Interviewer: The target is a cyclic-phosphate processing receiver domain-containing protein from the PVC group of bacteria, and the binder is a nanobody.

The target's sequence is MKKILMLEDSEGRLMAFRNAVSHLPNLELVVWHDAFQMMKELPEHLPTASLISLDHDLMPQKGATADPGSGLDVAGFLVKQKPVCSVIVHTTNFEKGWAMINELSYAKWDVHRAAPAGMGESWVLDSWLPMARRLLGFDREG

The starting nanobody is QVQLVESGGGLVQAGGSLRLSCAASGSLVSRNNVGWYRQAPGKQRELVAAIFRDGIAEYADSVKGRFTLSRDNAKNTVYLQMNSLKPEDTAVYYCNVPYRGGYWGQGTQVTVSS

Predicted structure:
């Protein structure tokens, strides 16, 4: 069982991500919409994580007033942990994505970027999925 | 003791090109990620391009397709090739290495006349 840990709050992106991973065998996608909730639960999930994928910008959930944090908050948590898998930064926020990549890289995480580009969510299938397949080891045997 | 030095700025006509350099002694530029920022008068400094240790470069949307980063590790230098320059590219350009609190150069002025 491969497990992807994801920070993402966009319904359209999440639909695209779930569709993309349906092409991958024996995979669990665990999603958080809130950075602080993800950080609280990460100790439970990290030992079995196969890949982490992080957005930066989050909005409060409907009806909530609490700050959901950001991908940079999750990166700050991860830099204090032993690296266990590759990380994809998938934000349109160039400056904060740059900061996340640097922090994780200095802490010796294997970090990559799959930035949204083009129209709609096609980048998930065209850029993110090929990268995720490679980092999860699905491409080794064809 | 280690200093970043930008060079290559100047005055250029719209549509023209400039090549900026960011150099340092030692391995600071060759071993670290390097970002280029710009700051126009009265505006906040913005990141326009970054090159990572593995040689992959990323760009702000406003410069994508026009600016190209490259790294020469033997010279401990990063180059920013700026093509198809526009008046809105006018700014002081700074290189930055976000290592141990950050290293910054003094900046180099780019002025694009219409």
């Amino acid at each position: 069982m491969k497990k992807i840990l994801m920070l993402e709050d966009s319904e359209g992106r999440l639909m695209a991500f779930r569709n993309a991973v349906s092409h991958l065998p024996n995979l669990e996608l665990v999603v958080w919409h809130d950075a602080f909730q993800m950080m609280k639960e990460l100790p439970e999930h990290l030992p079995t994580a196969s890949l982490i994928s992080l957005d930066h910008d989050l909005m409060p959930q409907k009806g909530a007033t609490a700050d959901p944090g950001s991908g940079l908050d999750v990166a700050g948590f991860l830099v204090k942990q032993k690296p266990v898998c590759s990380v994809i930064v998938h934000t349109t926020n160039f400056e904060k994505g740059w900061a996340m990549i640097n922090e994780l890289s200095y802490a010796k995480w294997d970090v990559h970027r799959a930035a949204p580009a083009g129209m709609g969510e096609s980048w998930v299938l065209d850029s993110w999925l090929p990268m995720a397949r490679r980092l999860l080891g699905f491409d080794r045997e064809g | 003791q280690v200093q970043l030095v930008e060079s290559g700025g100047g005055l250029v006509q719209a549509g023209g090109s400039l090549r900026l350099s960011c150099a340092a002694s030692g391995s600071l530029v060759s071993r670290n990620n390097v970002g280029w920022y710009r700051q126009a008068p009265g505006k906040q400094r913005e990141l326009v391009a970054a090159i990572f240790r593995d040689g992959i470069a990323e760009y702000a949307d406003s410069v994508k397709g026009r600016f190209t980063l490259s790294r020469d590790n033997a010279k401990n230098t990063v180059y920013l090739q700026m093509n198809s320059l526009k008046p809105e590219d006018t700014a002081v350009y700074y290189c930055n290495v976000p290592y141990r609190g950050g290293y910054w150069g003094q900046g180099t002025q780019v002025t694009v006349s219409s």

Numbering runs sequentially along each chain. Where is the site?

Designer: It centers on a target helix bearing Phe94, Trp98, Ile101 and Asn102. The binder's CDR loops and framework both contact Trp98, and its Glu58 forms a salt bridge with target Arg113 on a nearby strand. All structures and binding effects here are model predictions, and none is an experimental finding.

Interviewer: Each trial is compared with the parent, the best design so far. What do Asn32Phe in CDR1 and Arg53Lys in CDR2 do?

Designer: The pair is favored by the calculation and becomes the parent. Neither old residue has a steady contact, nor does Phe32. Lys53, however, forms a salt bridge with target Asp110, hydrogen-bonds to the Val111 backbone and packs against His112. Binder Asp54 also gains contacts with target His112 and Met131. That points toward CDR2, though this trial cannot separate the swaps.

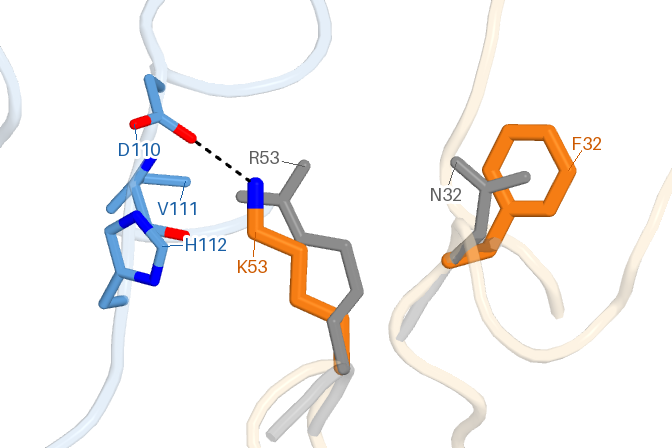
Arg53Lys and Asn32Phe with target Asp110, Val111 and His112, showing old side chains in gray, new ones in orange and target residues in blue. These views use one predicted model apiece and draw its polar contacts as dashes; a bond that most other predictions lack is treated as absent in the text.

Interviewer: What about Asn33Ile in CDR1?

Designer: It is expected to hurt, so Asn33 stays. Asparagine touches only target Trp98, while isoleucine also reaches Ile101 and Asn102. But the pose shifts, and binder Leu47 and Ala50 lose target Phe94. The local gain seems to cost framework and CDR2 packing.

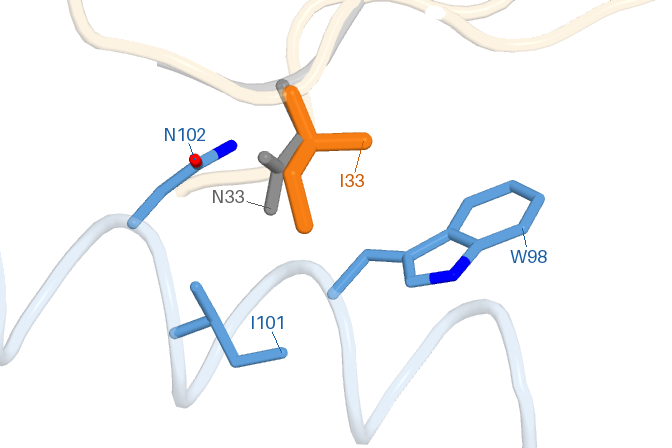
Asn33Ile with target Trp98, Ile101 and Asn102.

Interviewer: And Asn33Leu with Lys53Arg?

Designer: The calculation strongly disfavors them, and they are dropped. They remove the lysine that pairs with target Asp110 and put a nonpolar side chain beside Trp98. No reliable pose emerges, so neither swap can be singled out.

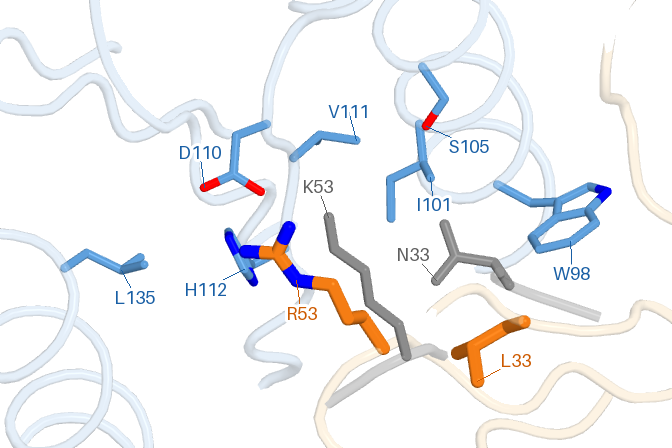
Asn33Leu and Lys53Arg laid onto the parent's pose, with target residues including Trp98, Asp110 and His112.

Interviewer: How does Phe52Leu in CDR2 fare?

Designer: It is disfavored, and the parent keeps Phe52. The phenyl ring lies against target Trp98, Ile101 and Arg113. Leucine loses Trp98, and binder Asp54 stops packing against target His112. A broad aromatic face probably spans this patch better.

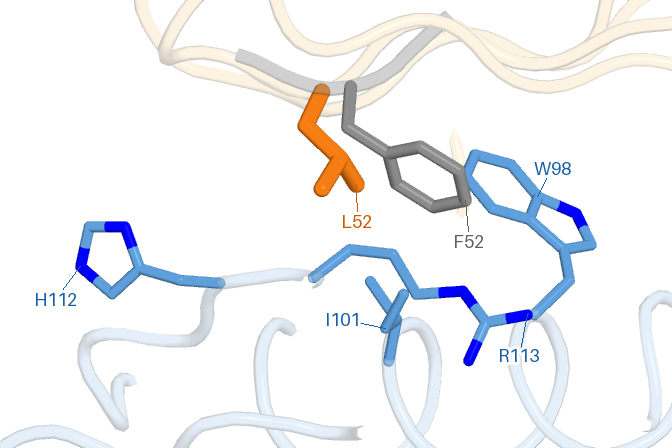
Phe52Leu with target Trp98, Ile101, His112 and Arg113.

Interviewer: What happens with Gly35Pro, at the end of CDR1?

Designer: It is expected to hurt badly and is discarded. Glycine only grazes target Trp98, and with proline the model finds no convincing pose. Proline may crowd that ring or distort the binder's backbone.

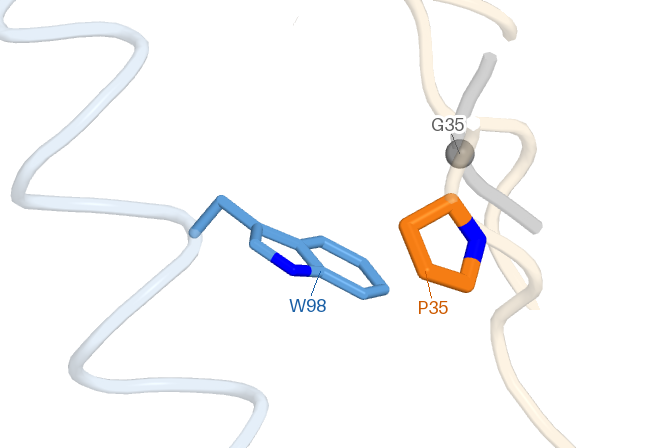
Gly35Pro with target Trp98.

Interviewer: What does Asn33His do?

Designer: The calculation strongly favors it, making this the new parent. Histidine keeps asparagine's contact with target Trp98, adds Ile101 and Val111, and hydrogen-bonds to the Val111 backbone. Binder Asp54 gains a hydrogen bond to the target's Arg113 backbone and Ile56 settles against Arg113, while Ala60 loses Phe94. A ring that both packs and hydrogen-bonds seems suited to this spot between helix and strand.

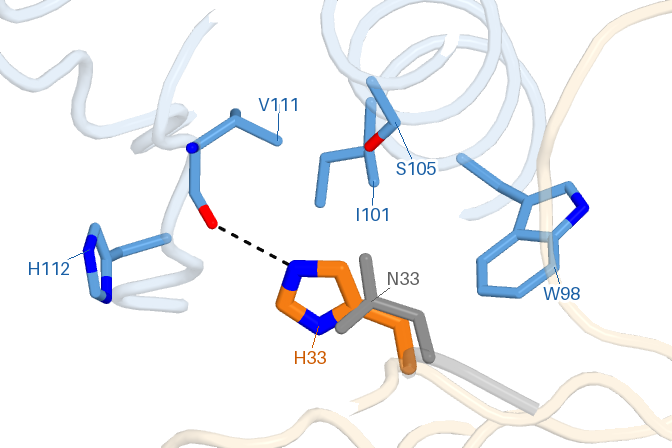
Asn33His with target Trp98, Ile101, Ser105, Val111 and His112.

Interviewer: And Arg100Gln in CDR3?

Designer: It is expected to help and is carried forward. Arginine has a salt bridge with target Glu103 and touches Tyr106, whereas glutamine rests against Lys108. A neutral side chain may be more comfortable near that lysine, but the contacts do not clearly explain the gain.

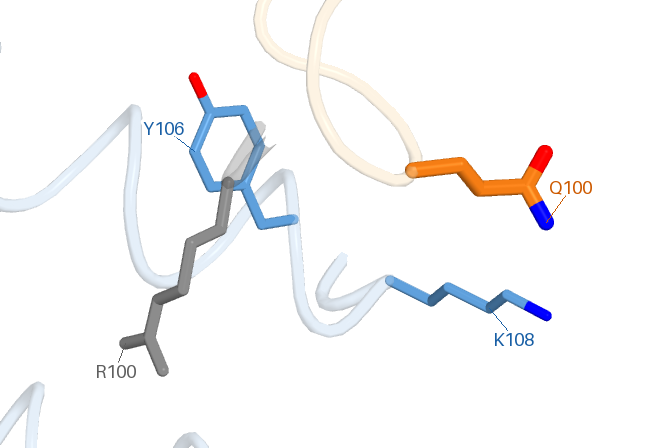
Arg100Gln with target Tyr106 and Lys108.

Interviewer: What if Phe32Asn restores the starting residue?

Designer: The prediction hardly moves, so Phe32 remains. Neither side chain holds a steady target contact, though binder Leu47 picks up target Glu95. This suggests that Lys53 supplies the first trial's benefit.

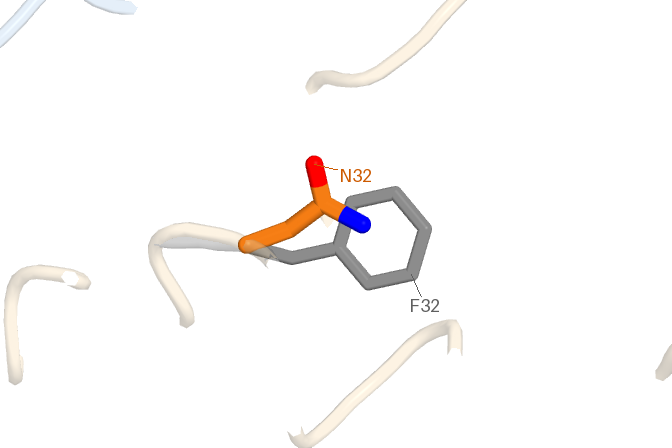
Phe32Asn, with no target residue close enough to be drawn.

Interviewer: How about Val34Leu in CDR1 with Tyr99Pro in CDR3?

Designer: Together they are neutral in the calculation, and the parent stands. Leucine, like valine, just brushes target Trp98. Proline meets target Ser105 and Tyr106 where tyrosine has no steady partner, and binder Tyr37 gains packing against Trp98. Binder Pro98 loses Ser105, however, so the changes may cancel.

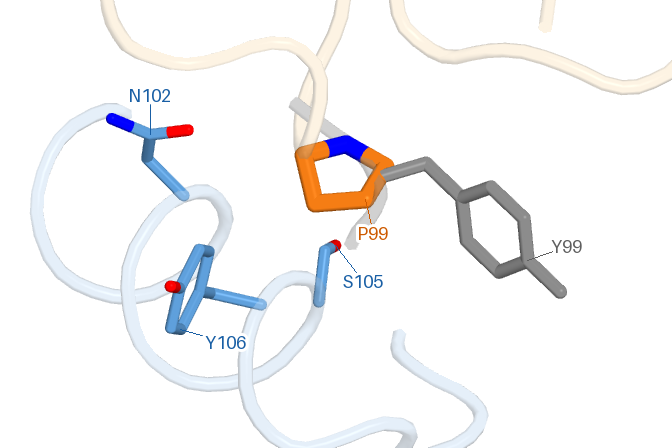
Tyr99Pro with target Asn102, Ser105 and Tyr106.

Interviewer: What comes of His33Asp?

Designer: It is strongly disfavored, and His33 stays. Aspartate keeps target Trp98 but loses Ile101, Val111 and the backbone hydrogen bond. Binder Lys53 also loses its salt bridge, and Asp54 its hydrogen bond to target His112. New contacts around target Phe94, Glu95 and Trp98 do not compensate. A short, charged side chain is probably a poor match for this largely nonpolar spot.

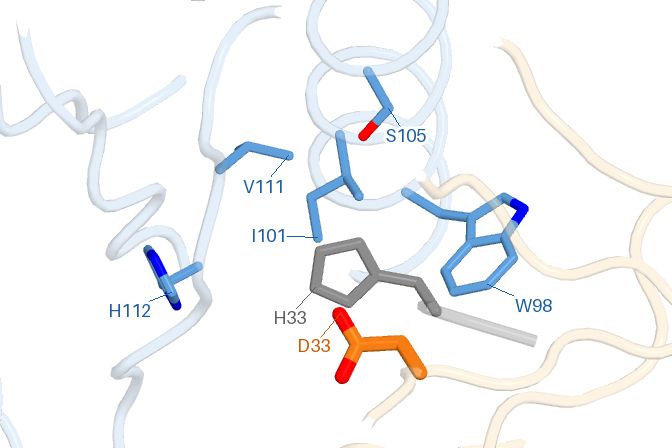
His33Asp with target Trp98, Ile101, Ser105, Val111 and His112.

Interviewer: And Val34Pro with Phe52Val?

Designer: These are expected to hurt greatly and are set aside. The pose is too uncertain to read contacts from. Valine removes the ring covering target Trp98, Ile101 and Arg113, and proline could strain CDR1. Either or both may be responsible.

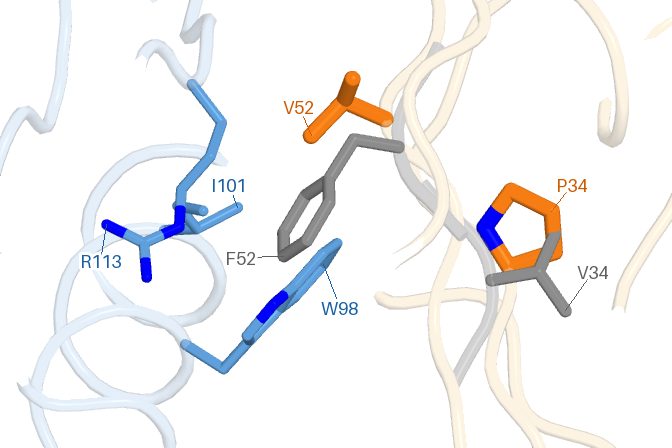
Phe52Val and Val34Pro with target Trp98, Ile101 and Arg113.

Interviewer: What does Gly35Ser do?

Designer: The calculation disfavors it, so glycine is kept. Serine presses against target Trp98, which glycine scarcely reaches, and binder Leu47 gains target Glu95. Added contact does not explain a loss, but taken with the proline result, it suggests that Trp98 needs the room glycine leaves.

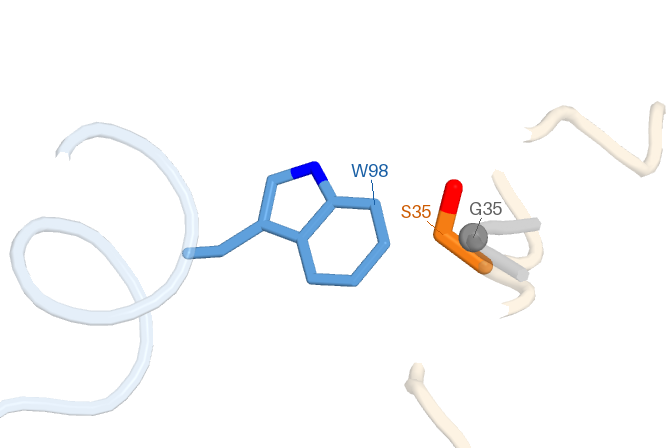
Gly35Ser with target Trp98.

Interviewer: What about Tyr99Pro alone?

Designer: No real change is predicted, and it is not adopted. Tyrosine has no steady contact and proline only skims target Tyr106. Binder Ile56 gains target Ala115, with no evident benefit.

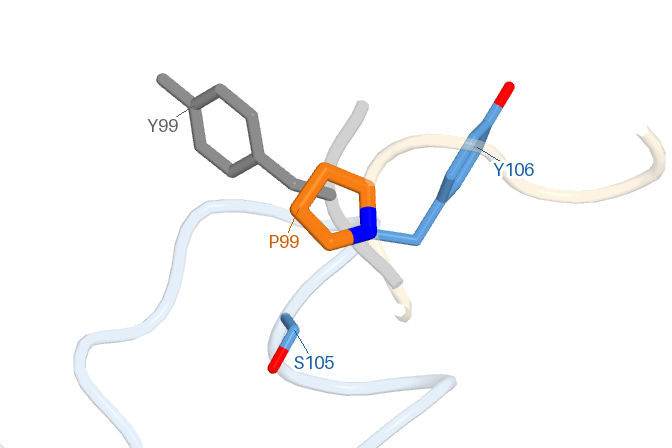
Tyr99Pro with target Ser105 and Tyr106.

Interviewer: And Tyr99Val?

Designer: The calculation is indifferent, so Tyr99 remains. Neither residue engages the target steadily, which may be why such different shapes are tolerated here.

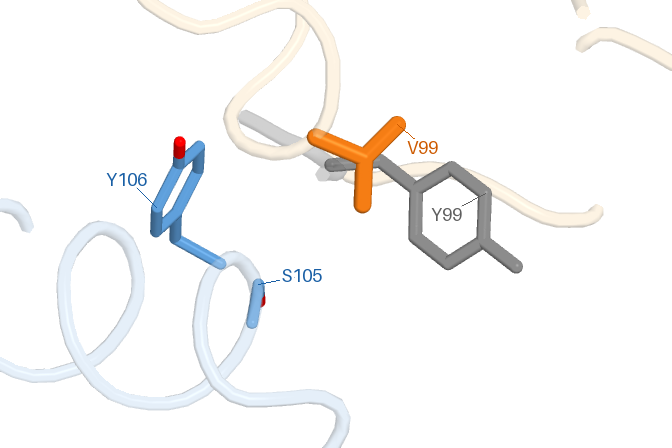
Tyr99Val with target Ser105 and Tyr106.

Interviewer: How do Val34Ile and Lys53Ile fare?

Designer: They are heavily disfavored, and the parent is unchanged. Position 34 still only grazes target Trp98. Ile53 loses lysine's salt bridge with target Asp110 and its packing against His112. Binder Asp54 also lets go of His112, and His33 of Val111, although Tyr37 gains a hydrogen bond to target Asn102. Losing the lysine is the likelier cause, but the swaps are not separated.

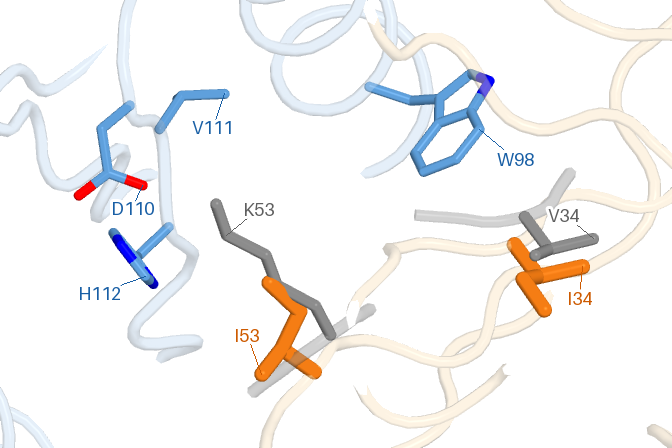
Lys53Ile and Val34Ile with target Trp98, Asp110, Val111 and His112.

Interviewer: What about Asp54Glu in CDR2?

Designer: It is expected neither to help nor to hurt, and Asp54 stays. Glutamate preserves the hydrogen bonds to target His112 and the Arg113 backbone, along with packing against His112 and Met131. It adds packing against Arg113, and binder Lys53 regains a hydrogen bond to the target's Val111 backbone. Either acid appears able to do the job.

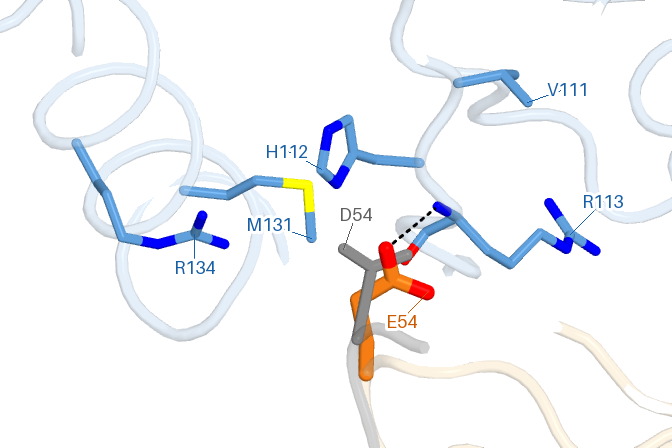
Asp54Glu with target Val111, His112, Arg113, Met131 and Arg134.

Interviewer: Which design is best overall?

Designer: The one carrying Asn32Phe, Asn33His, Arg53Lys and Arg100Gln. The calculation strongly favors it over the start and models its interface confidently.

Its sequence is QVQLVESGGGLVQAGGSLRLSCAASGSLVSRFHVGWYRQAPGKQRELVAAIFKDGIAEYADSVKGRFTLSRDNAKNTVYLQMNSLKPEDTAVYYCNVPYQGGYWGQGTQVTVSS

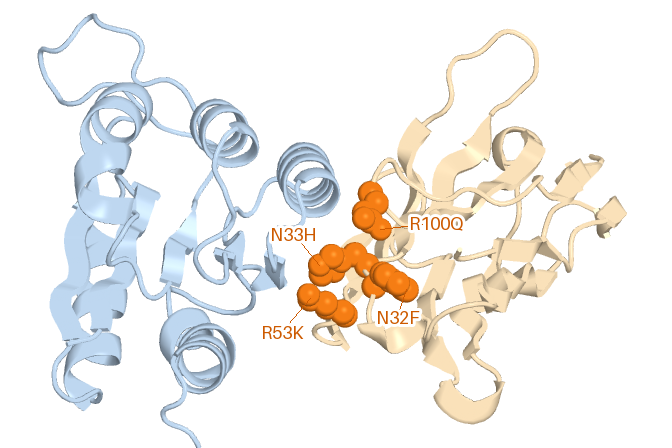
The final complex, with the target in pale blue, the binder in pale orange and side chains that differ from the start as orange spheres.

Interviewer: What does this target want from a binder?

Designer: The predictions favor nonpolar cover for its helix and polar partners along its strand. Binder Leu47, Ala50, Phe52 and Pro98 surround target Trp98, with Tyr37 hydrogen-bonding to it and Gly35 apparently leaving it room. Position 52 does best with its aromatic ring, and position 33 with histidine, which links that patch to the target's Val111 backbone.

Along the strand, they favor lysine at 53 for target Asp110 and either acid at 54 for His112, while Ile56 and Glu58, never varied, meet Arg113. Glutamine is preferred to arginine at 100, and positions 32 and 99 tolerate the changes tried. The predictions argue against aliphatic or acidic residues at 33, smaller ones at 52, serine or proline at 35, and probably any loss of Lys53.